Designing a minibinder for a bacterial polyketide cyclase

The target, a polyketide cyclase or one domain of it: MSQSEILNRYLSAKNAGNPDGVAACFTDDASVHDERNTHEGRAAIRAWSADAIKRYRLQSTLVELAAKDNILTAQIRVQGDFAGSPATLEHQFTLQDDLIRRLEIS

The starting binder, 67 residues long: QKYMFIFEDDSYISVKQDDDNTLRAKPSKGEASILRNAGYEPIKSPDNLDDKIKSLLILMIEQALNQ

Modelled complex:
């Protein structure tokens, strides 16, 4: 599976409000690091996604993508029910075995 | 290697490989002639491109069509 396929799956699952689909994009030992929090493992990542979807009704649009080695760096516009929406945030995806091993959002 | 895929409405996706082998892809609007002057090759299909460039371009095309 190509590196771009997993990003497509992630964005599609996130925009569809499908936290199980989001979690399935990650490795078993993956982590998500947003602003001040780290979410470790698929169960925590599922909960993070489900809470964000429910609370903010997020929509994410890919603005620009850079790829080198096993790292995808995406500029993603996030729109939702939060102050400062829309915001373009950098998402750095570190891939392993065609899945996301680490996601860093800043 | 620099490519652009142009849609029917004259919007386009540019793809380039930097000197450090980073691939970059970006949807664009505006004058395609600026990109042609910068050496971007217009293409009608990703089919004959290197697999990494092809995969990146296909993703950007799918994202553009889903908007």
């Amino acid at each position: 599976m190509s590196q771009s396929e997993i990003l497509n799956r992630y964005l599609s699952a996130k925009n569809a409000g499908n936290p199980d689909g989001v979690a399935a994009c990650f490795t078993d030992d993956a982590s998500v690091h947003d602003e001040r929090n780290t979410h470790e493992g698929r169960a925590a990542i599922r909960a993070w996604s489900a809470d964000a979807i429910k609370r903010y009704r997020l929509q994410s649009t890919l603005v620009e993508l850079a790829a080198k080695d096993n790292i995808l760096t995406a500029q993603i516009r996030v729109q939702g029910d939060f102050a400062g929406s829309p915001a373009t945030l950098e998402h750095q995806f570190t891939l392993q075995d065609d899945l996301i091993r680490r996601l860093e959002i800043s | 290697q620099k490519y652009m895929f142009i849609f029917e409405d004259d919007s386009y996706i540019s793809v380039k490989q930097d000197d450090d082998n980073t691939l970059r892809a970006k949807p664009s609007k505006g004058e395609a002639s600026i990109l042609r002057n910068a050496g971007y090759e217009p293409i009608k299909s990703p089919d004959n491109l290197d697999d990494k460039i092809k995969s990146l371009l296909i993703l950007m095309i799918e994202q553009a069509l889903n908007q």

The site combines a target helix, bearing Ser4, Leu7 and Asn8, with a strand running through Leu62 to Lys68. The binder's third strand pairs with that strand, while its second helix lies against both elements. All structures and binding changes here come from computer prediction, without laboratory measurement. Each step mutates the working design, meaning the best binder so far.

Do Ser55 to Gly and Leu56 to Phe, in the binder's second helix, reduce predicted affinity? No, they raise it. Leu56 met only the target's Leu65, whereas the phenyl ring also reaches Gln3, Ser4, Ala67 and Leu72. Position 55 gives up a backbone hydrogen bond to target Ser4, but fuller nonpolar packing plausibly outweighs that. Both mutations enter the working design.

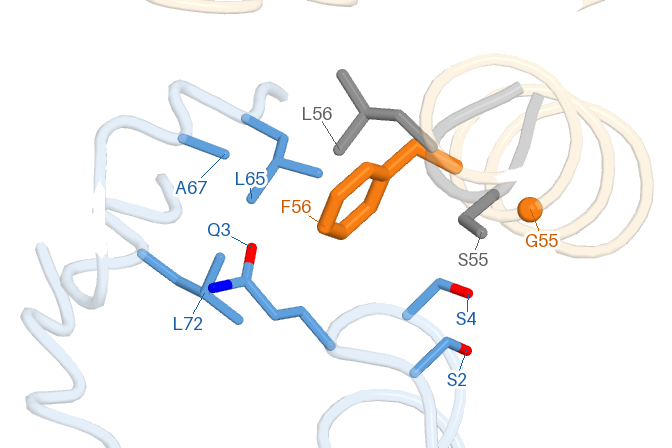
Leu56 to Phe and Ser55 to Gly, with old side chains gray, new ones orange, and target residues, including Ser4, Leu65 and Leu72, blue. Here and below, any dashes link polar atoms that lie close in one sampled model; the text follows the consensus of the predictions, so the two can differ.

For predicted binding, is Leu23 to Ile with Ala25 to Val an upgrade or a downgrade? An upgrade. These strand positions keep their backbone hydrogen bonds to target Ala67 and Leu65, respectively. Ile and Val branch at the beta carbon and favor strand geometry, so they may steady the pairing. Both are kept.

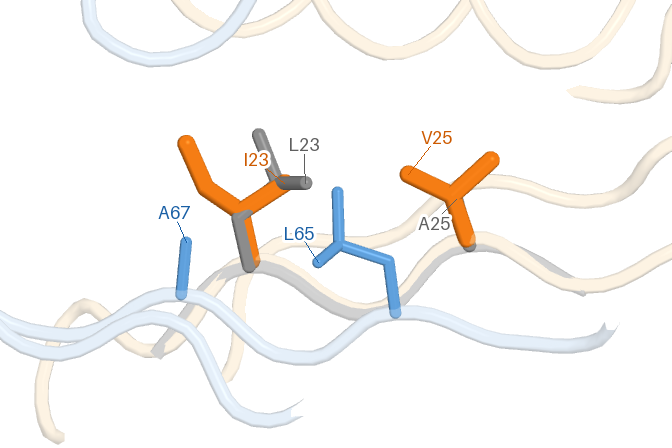
Leu23 to Ile and Ala25 to Val beside target Leu65 and Ala67.

Is Arg24 to Tyr with Gln63 to His likely to harm binding? No, it is predicted to help. On the strand, Tyr24 rests against target Ala66, which Arg only grazed. On the helix, His63 retains Gln's contact and hydrogen bond with target Leu62, whose backbone is the partner, and adds Leu11 and Thr61. Both rings seem to cover more surface, and both carry forward.

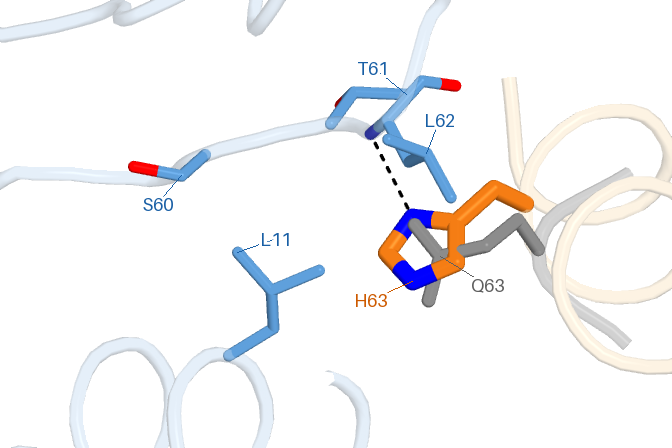
Gln63 to His near target Leu11, Thr61 and Leu62.

With Tyr24 to Arg and Ser28 to Tyr, is modelled binding stronger or weaker? Weaker. Arg24 again only brushes target Leu65 and Ala66, and loop position 28 makes no lasting contact with either side chain. Losing the ring over Ala66 is the likeliest cause, and the working design stands.

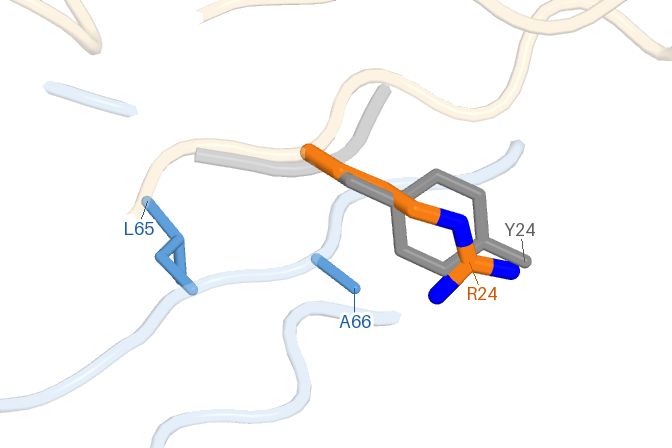
Tyr24 to Arg beside target Leu65 and Ala66.

With Tyr24 to Arg and Lys26 to Arg, would the binder be expected to lose grip? Yes, its grip would loosen. Arg26 lies against target Glu64 just as Lys did, while position 24 again surrenders its packing. Two setbacks sharing this reversal suggest that Tyr24 matters, so it stays.

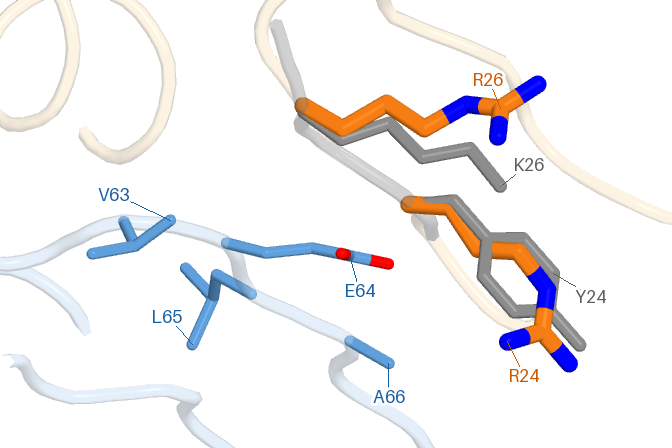
Tyr24 to Arg and Lys26 to Arg along target Val63 to Ala66.

Is the variant with Ile23 to Val and Tyr24 to Met predicted to bind less well than the working design? Yes, far less well. Val23 still pairs with the backbone of target Ala67, and Met24 still meets Ala66. The contacts leave the drop unexplained, and neither mutation is kept.

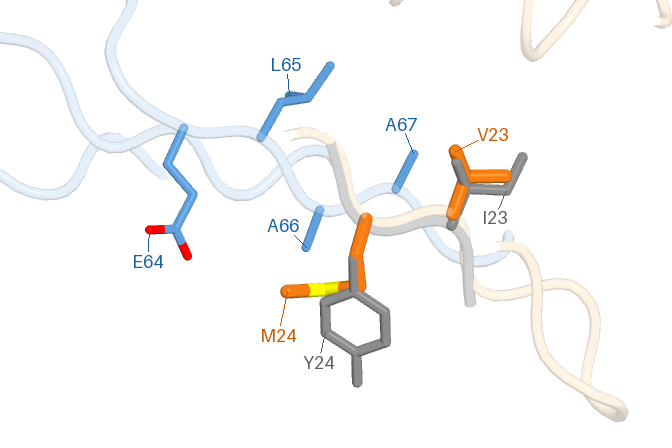
Ile23 to Val and Tyr24 to Met opposite target Ala66 and Ala67.

Do Leu59 to Phe and Gln67 to Glu reduce computed affinity? Yes, sharply. From the helix, Phe59 adds target Leu11 and Leu65 to Leu's partners Leu7, Asn8 and Leu62. However, the binder's His63 loses target Thr61 and its hydrogen bond to Leu62, bonding to Asn8 instead. The binder's Glu67 also lets go of Thr61. The larger ring may disturb its neighbors, and the pair is dropped.

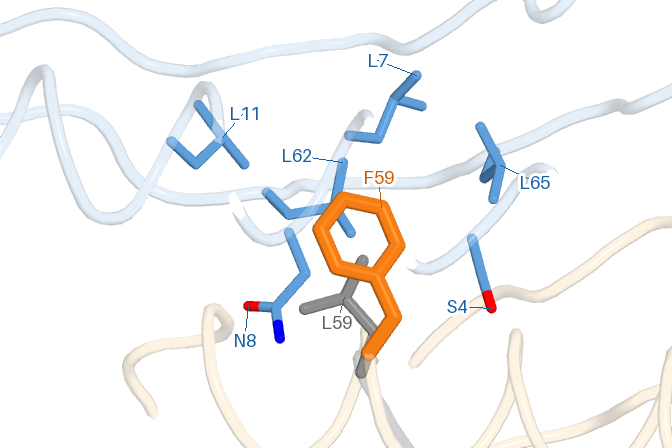
Leu59 to Phe among target Leu7, Asn8, Leu11, Leu62 and Leu65.

Is Lys26 to Tyr with Phe56 to Val a predicted upgrade or downgrade? A large downgrade. Tyr26 still contacts target Glu64, though without a positive charge to complement it. Val56 only skims target Ser4, Leu65 and Ala67, probably underfilling the space the ring occupied. The working design is unchanged.

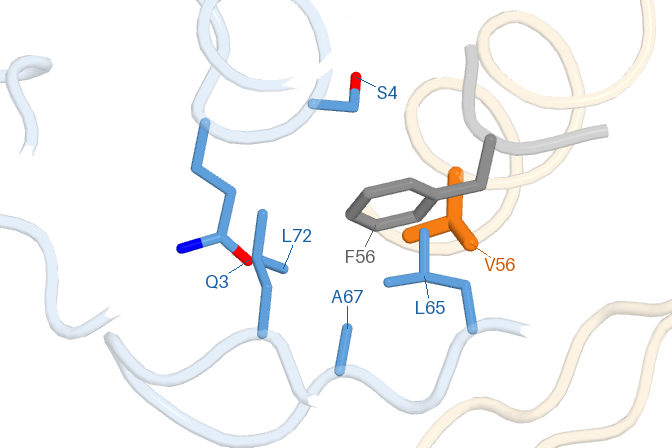
Phe56 to Val beside target Gln3, Ser4, Leu65, Ala67 and Leu72.

Is Val25 to Phe with Leu59 to Tyr likely to harm binding? Yes, the prediction is much worse. Phe25 keeps its backbone bond and adds packing against target Leu65, but Tyr59 loses target Leu7. The binder's Met60 and His63 also shed contacts, suggesting that the added bulk shifts the helix. Neither is adopted.

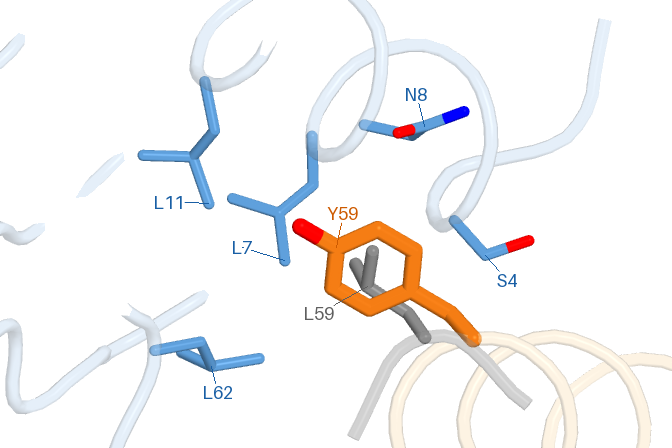
Leu59 to Tyr near target Leu7, Asn8 and Leu62.

With Val25 to Glu and His63 to Ile, is predicted binding stronger or weaker? Far weaker. Val25 paired with target Leu65 and His63 bonded to target Leu62, but this variant cannot be placed reliably, so its contacts are unknown. A charge near nonpolar Leu65 could be costly, as could a side chain unable to hydrogen bond at 63. Both are discarded.

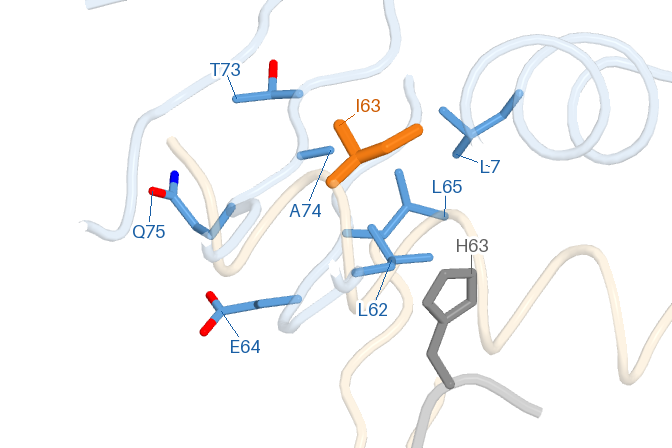
His63 to Ile, with the variant laid onto the earlier design's pose, shown with target Leu7, Leu62, Glu64 and Leu65.

Would Asp20 to Phe with Phe56 to Ile cost the binder grip? Yes, its modelled grip would loosen greatly. Loop residue 20 trades a salt bridge with target Lys68 for a glancing touch. Ile56 holds only target Leu65, so again a smaller side chain fails to match the ring's reach. Either loss could matter, and the pair is set aside.

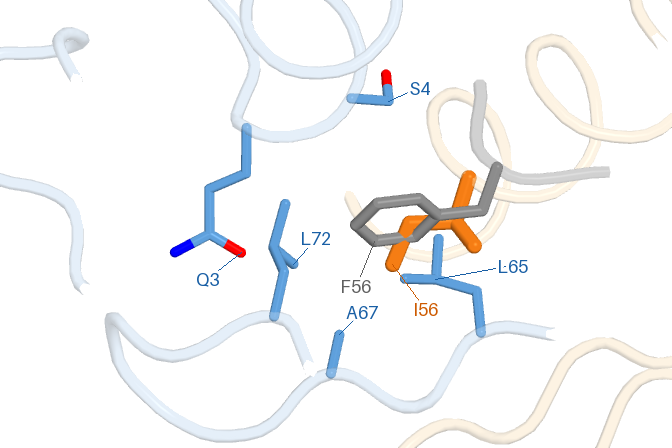
Phe56 to Ile beside target Gln3, Ser4, Leu65, Ala67 and Leu72.

Is the variant with Ile23 to Trp and Leu59 to Val expected to bind less well than the working design? Yes, by a wide margin. Trp23 preserves the backbone bond to target Ala67 but gains nothing. Val59 retains target Asn8 while losing Leu7 and Leu62, apparently too short to span the helix and strand. Ile23 and Leu59 remain.

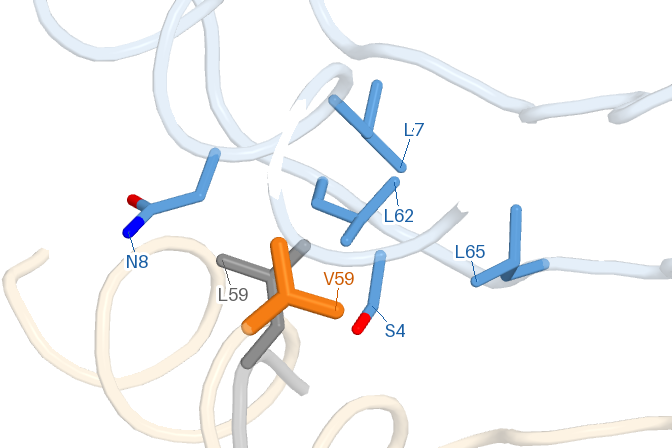
Leu59 to Val near target Leu7, Asn8 and Leu62.

Do Met60 to Tyr and His63 to Leu reduce predicted affinity? Yes, greatly. Tyr60 keeps target Leu62 and Val63 and bonds to the latter's backbone, but loses Glu64. Leu63 gains target Asn8 while giving up Thr61 and the hydrogen bond to Leu62. The new bond evidently does not offset the losses, and neither mutation stays.

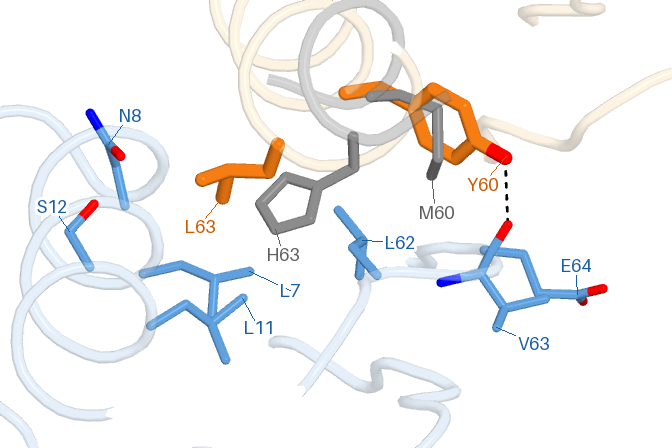
Met60 to Tyr and His63 to Leu facing target Asn8, Leu11 and Leu62 to Glu64.

In the model, is Lys52 to Ile with Leu59 to Phe an upgrade or a downgrade? A steep downgrade. Lys52 only grazed target Gln3 and Asp69, and Ile makes no lasting contact. Phe59 again reaches target Leu11 and Leu65, and the binder's His63 again loses Thr61 and its Leu62 bond. The repetition implicates the ring: more contacts need not mean a better fit. The pair is dropped.

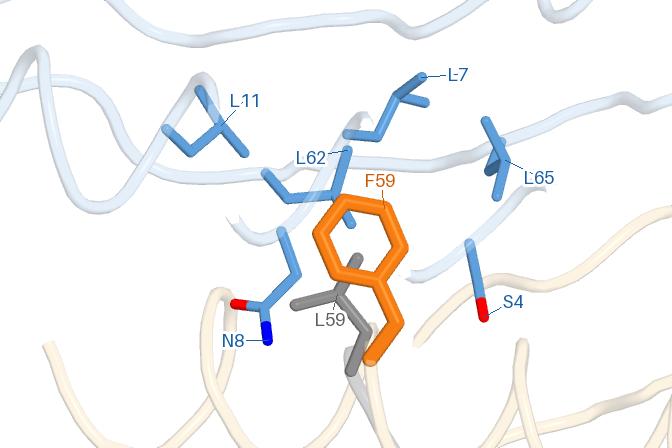
Leu59 to Phe with target Leu7, Asn8, Leu11, Leu62 and Leu65.

Is Asn21 to Ala with Thr22 to Val likely to harm binding? Yes, it is predicted to be harmful. At the start of the strand, position 21 still brushes target Ala67 and position 22 still leans on Lys68. The binder's Asp20, however, loses its salt bridge to that lysine, perhaps because the nearby loop shifts. The polar residues stay.

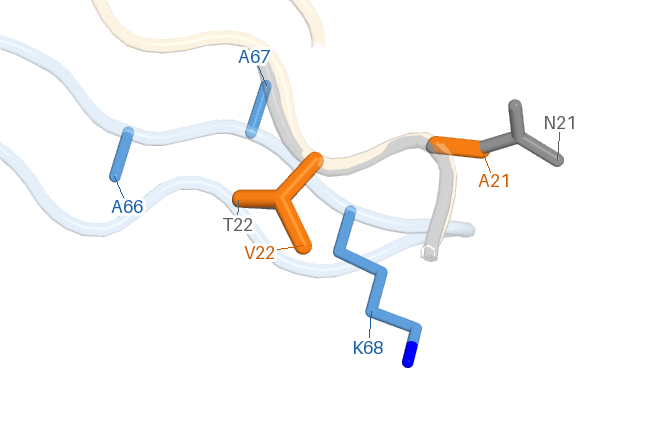
Asn21 to Ala and Thr22 to Val beside target Ala66, Ala67 and Lys68.

With Pro27 to Gln and Leu59 to Ala, is computed binding stronger or weaker? Weaker. Unlike proline, which only grazed target Val63, Gln27 has a backbone NH and forms a backbone hydrogen bond there. Ala59, though, loses target Leu7 and scarcely reaches Asn8 and Leu62, which probably outweighs the extended pairing. Neither is kept.

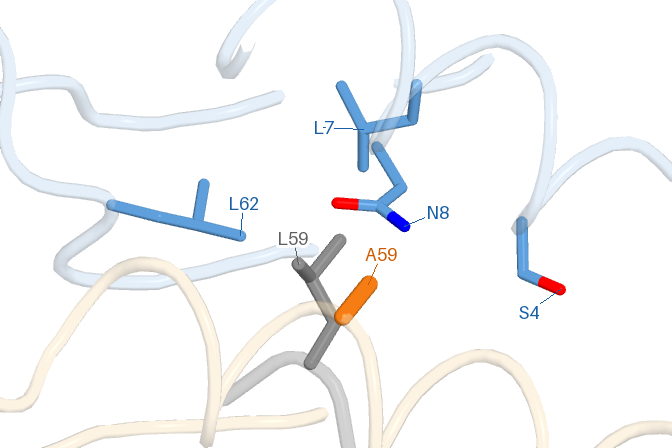
Leu59 to Ala near target Ser4, Leu7, Asn8 and Leu62.

The best design comes from the third step and carries Ile23, Tyr24, Val25, Gly55, Phe56 and His63. It is predicted to bind far better than the starting binder, with a confidently modelled interface.

Its sequence: QKYMFIFEDDSYISVKQDDDNTIYVKPSKGEASILRNAGYEPIKSPDNLDDKIKGFLILMIEHALNQ

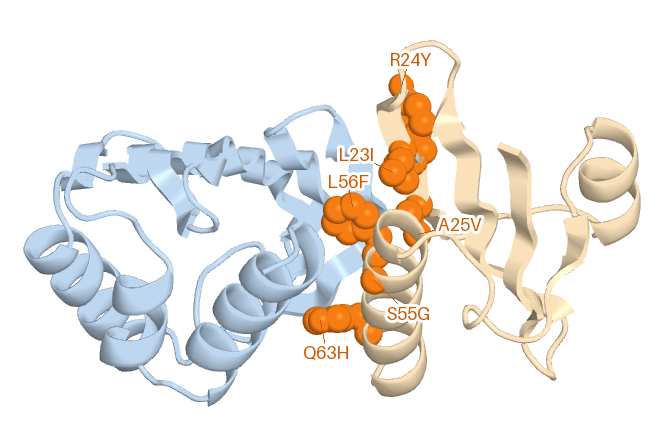
The final complex, with the target pale blue, the binder pale orange and side chains that differ from the start as orange spheres.

Since mutations came in pairs, individual credit remains an inference. The predictions favor a binder strand paired with target Leu65 and Ala67, with beta-branched Ile23 and Val25 flanking an aromatic Tyr24 over target Ala66. Asp20 supplies a negative charge for target Lys68, and Lys26 lies by target Glu64.

On the binder's helix, they favor a large Phe56 reaching target Leu65 and Leu72, a medium-sized Leu59 bridging target Leu7 and Leu62, and flexible Met60 along the target strand. His63 both packs and hydrogen bonds at target Leu62. The predictions argue against smaller side chains at 56, aromatic or shortened ones at 59, Arg or Met at 24, purely nonpolar ones at 63, and changes that break the Asp20 salt bridge.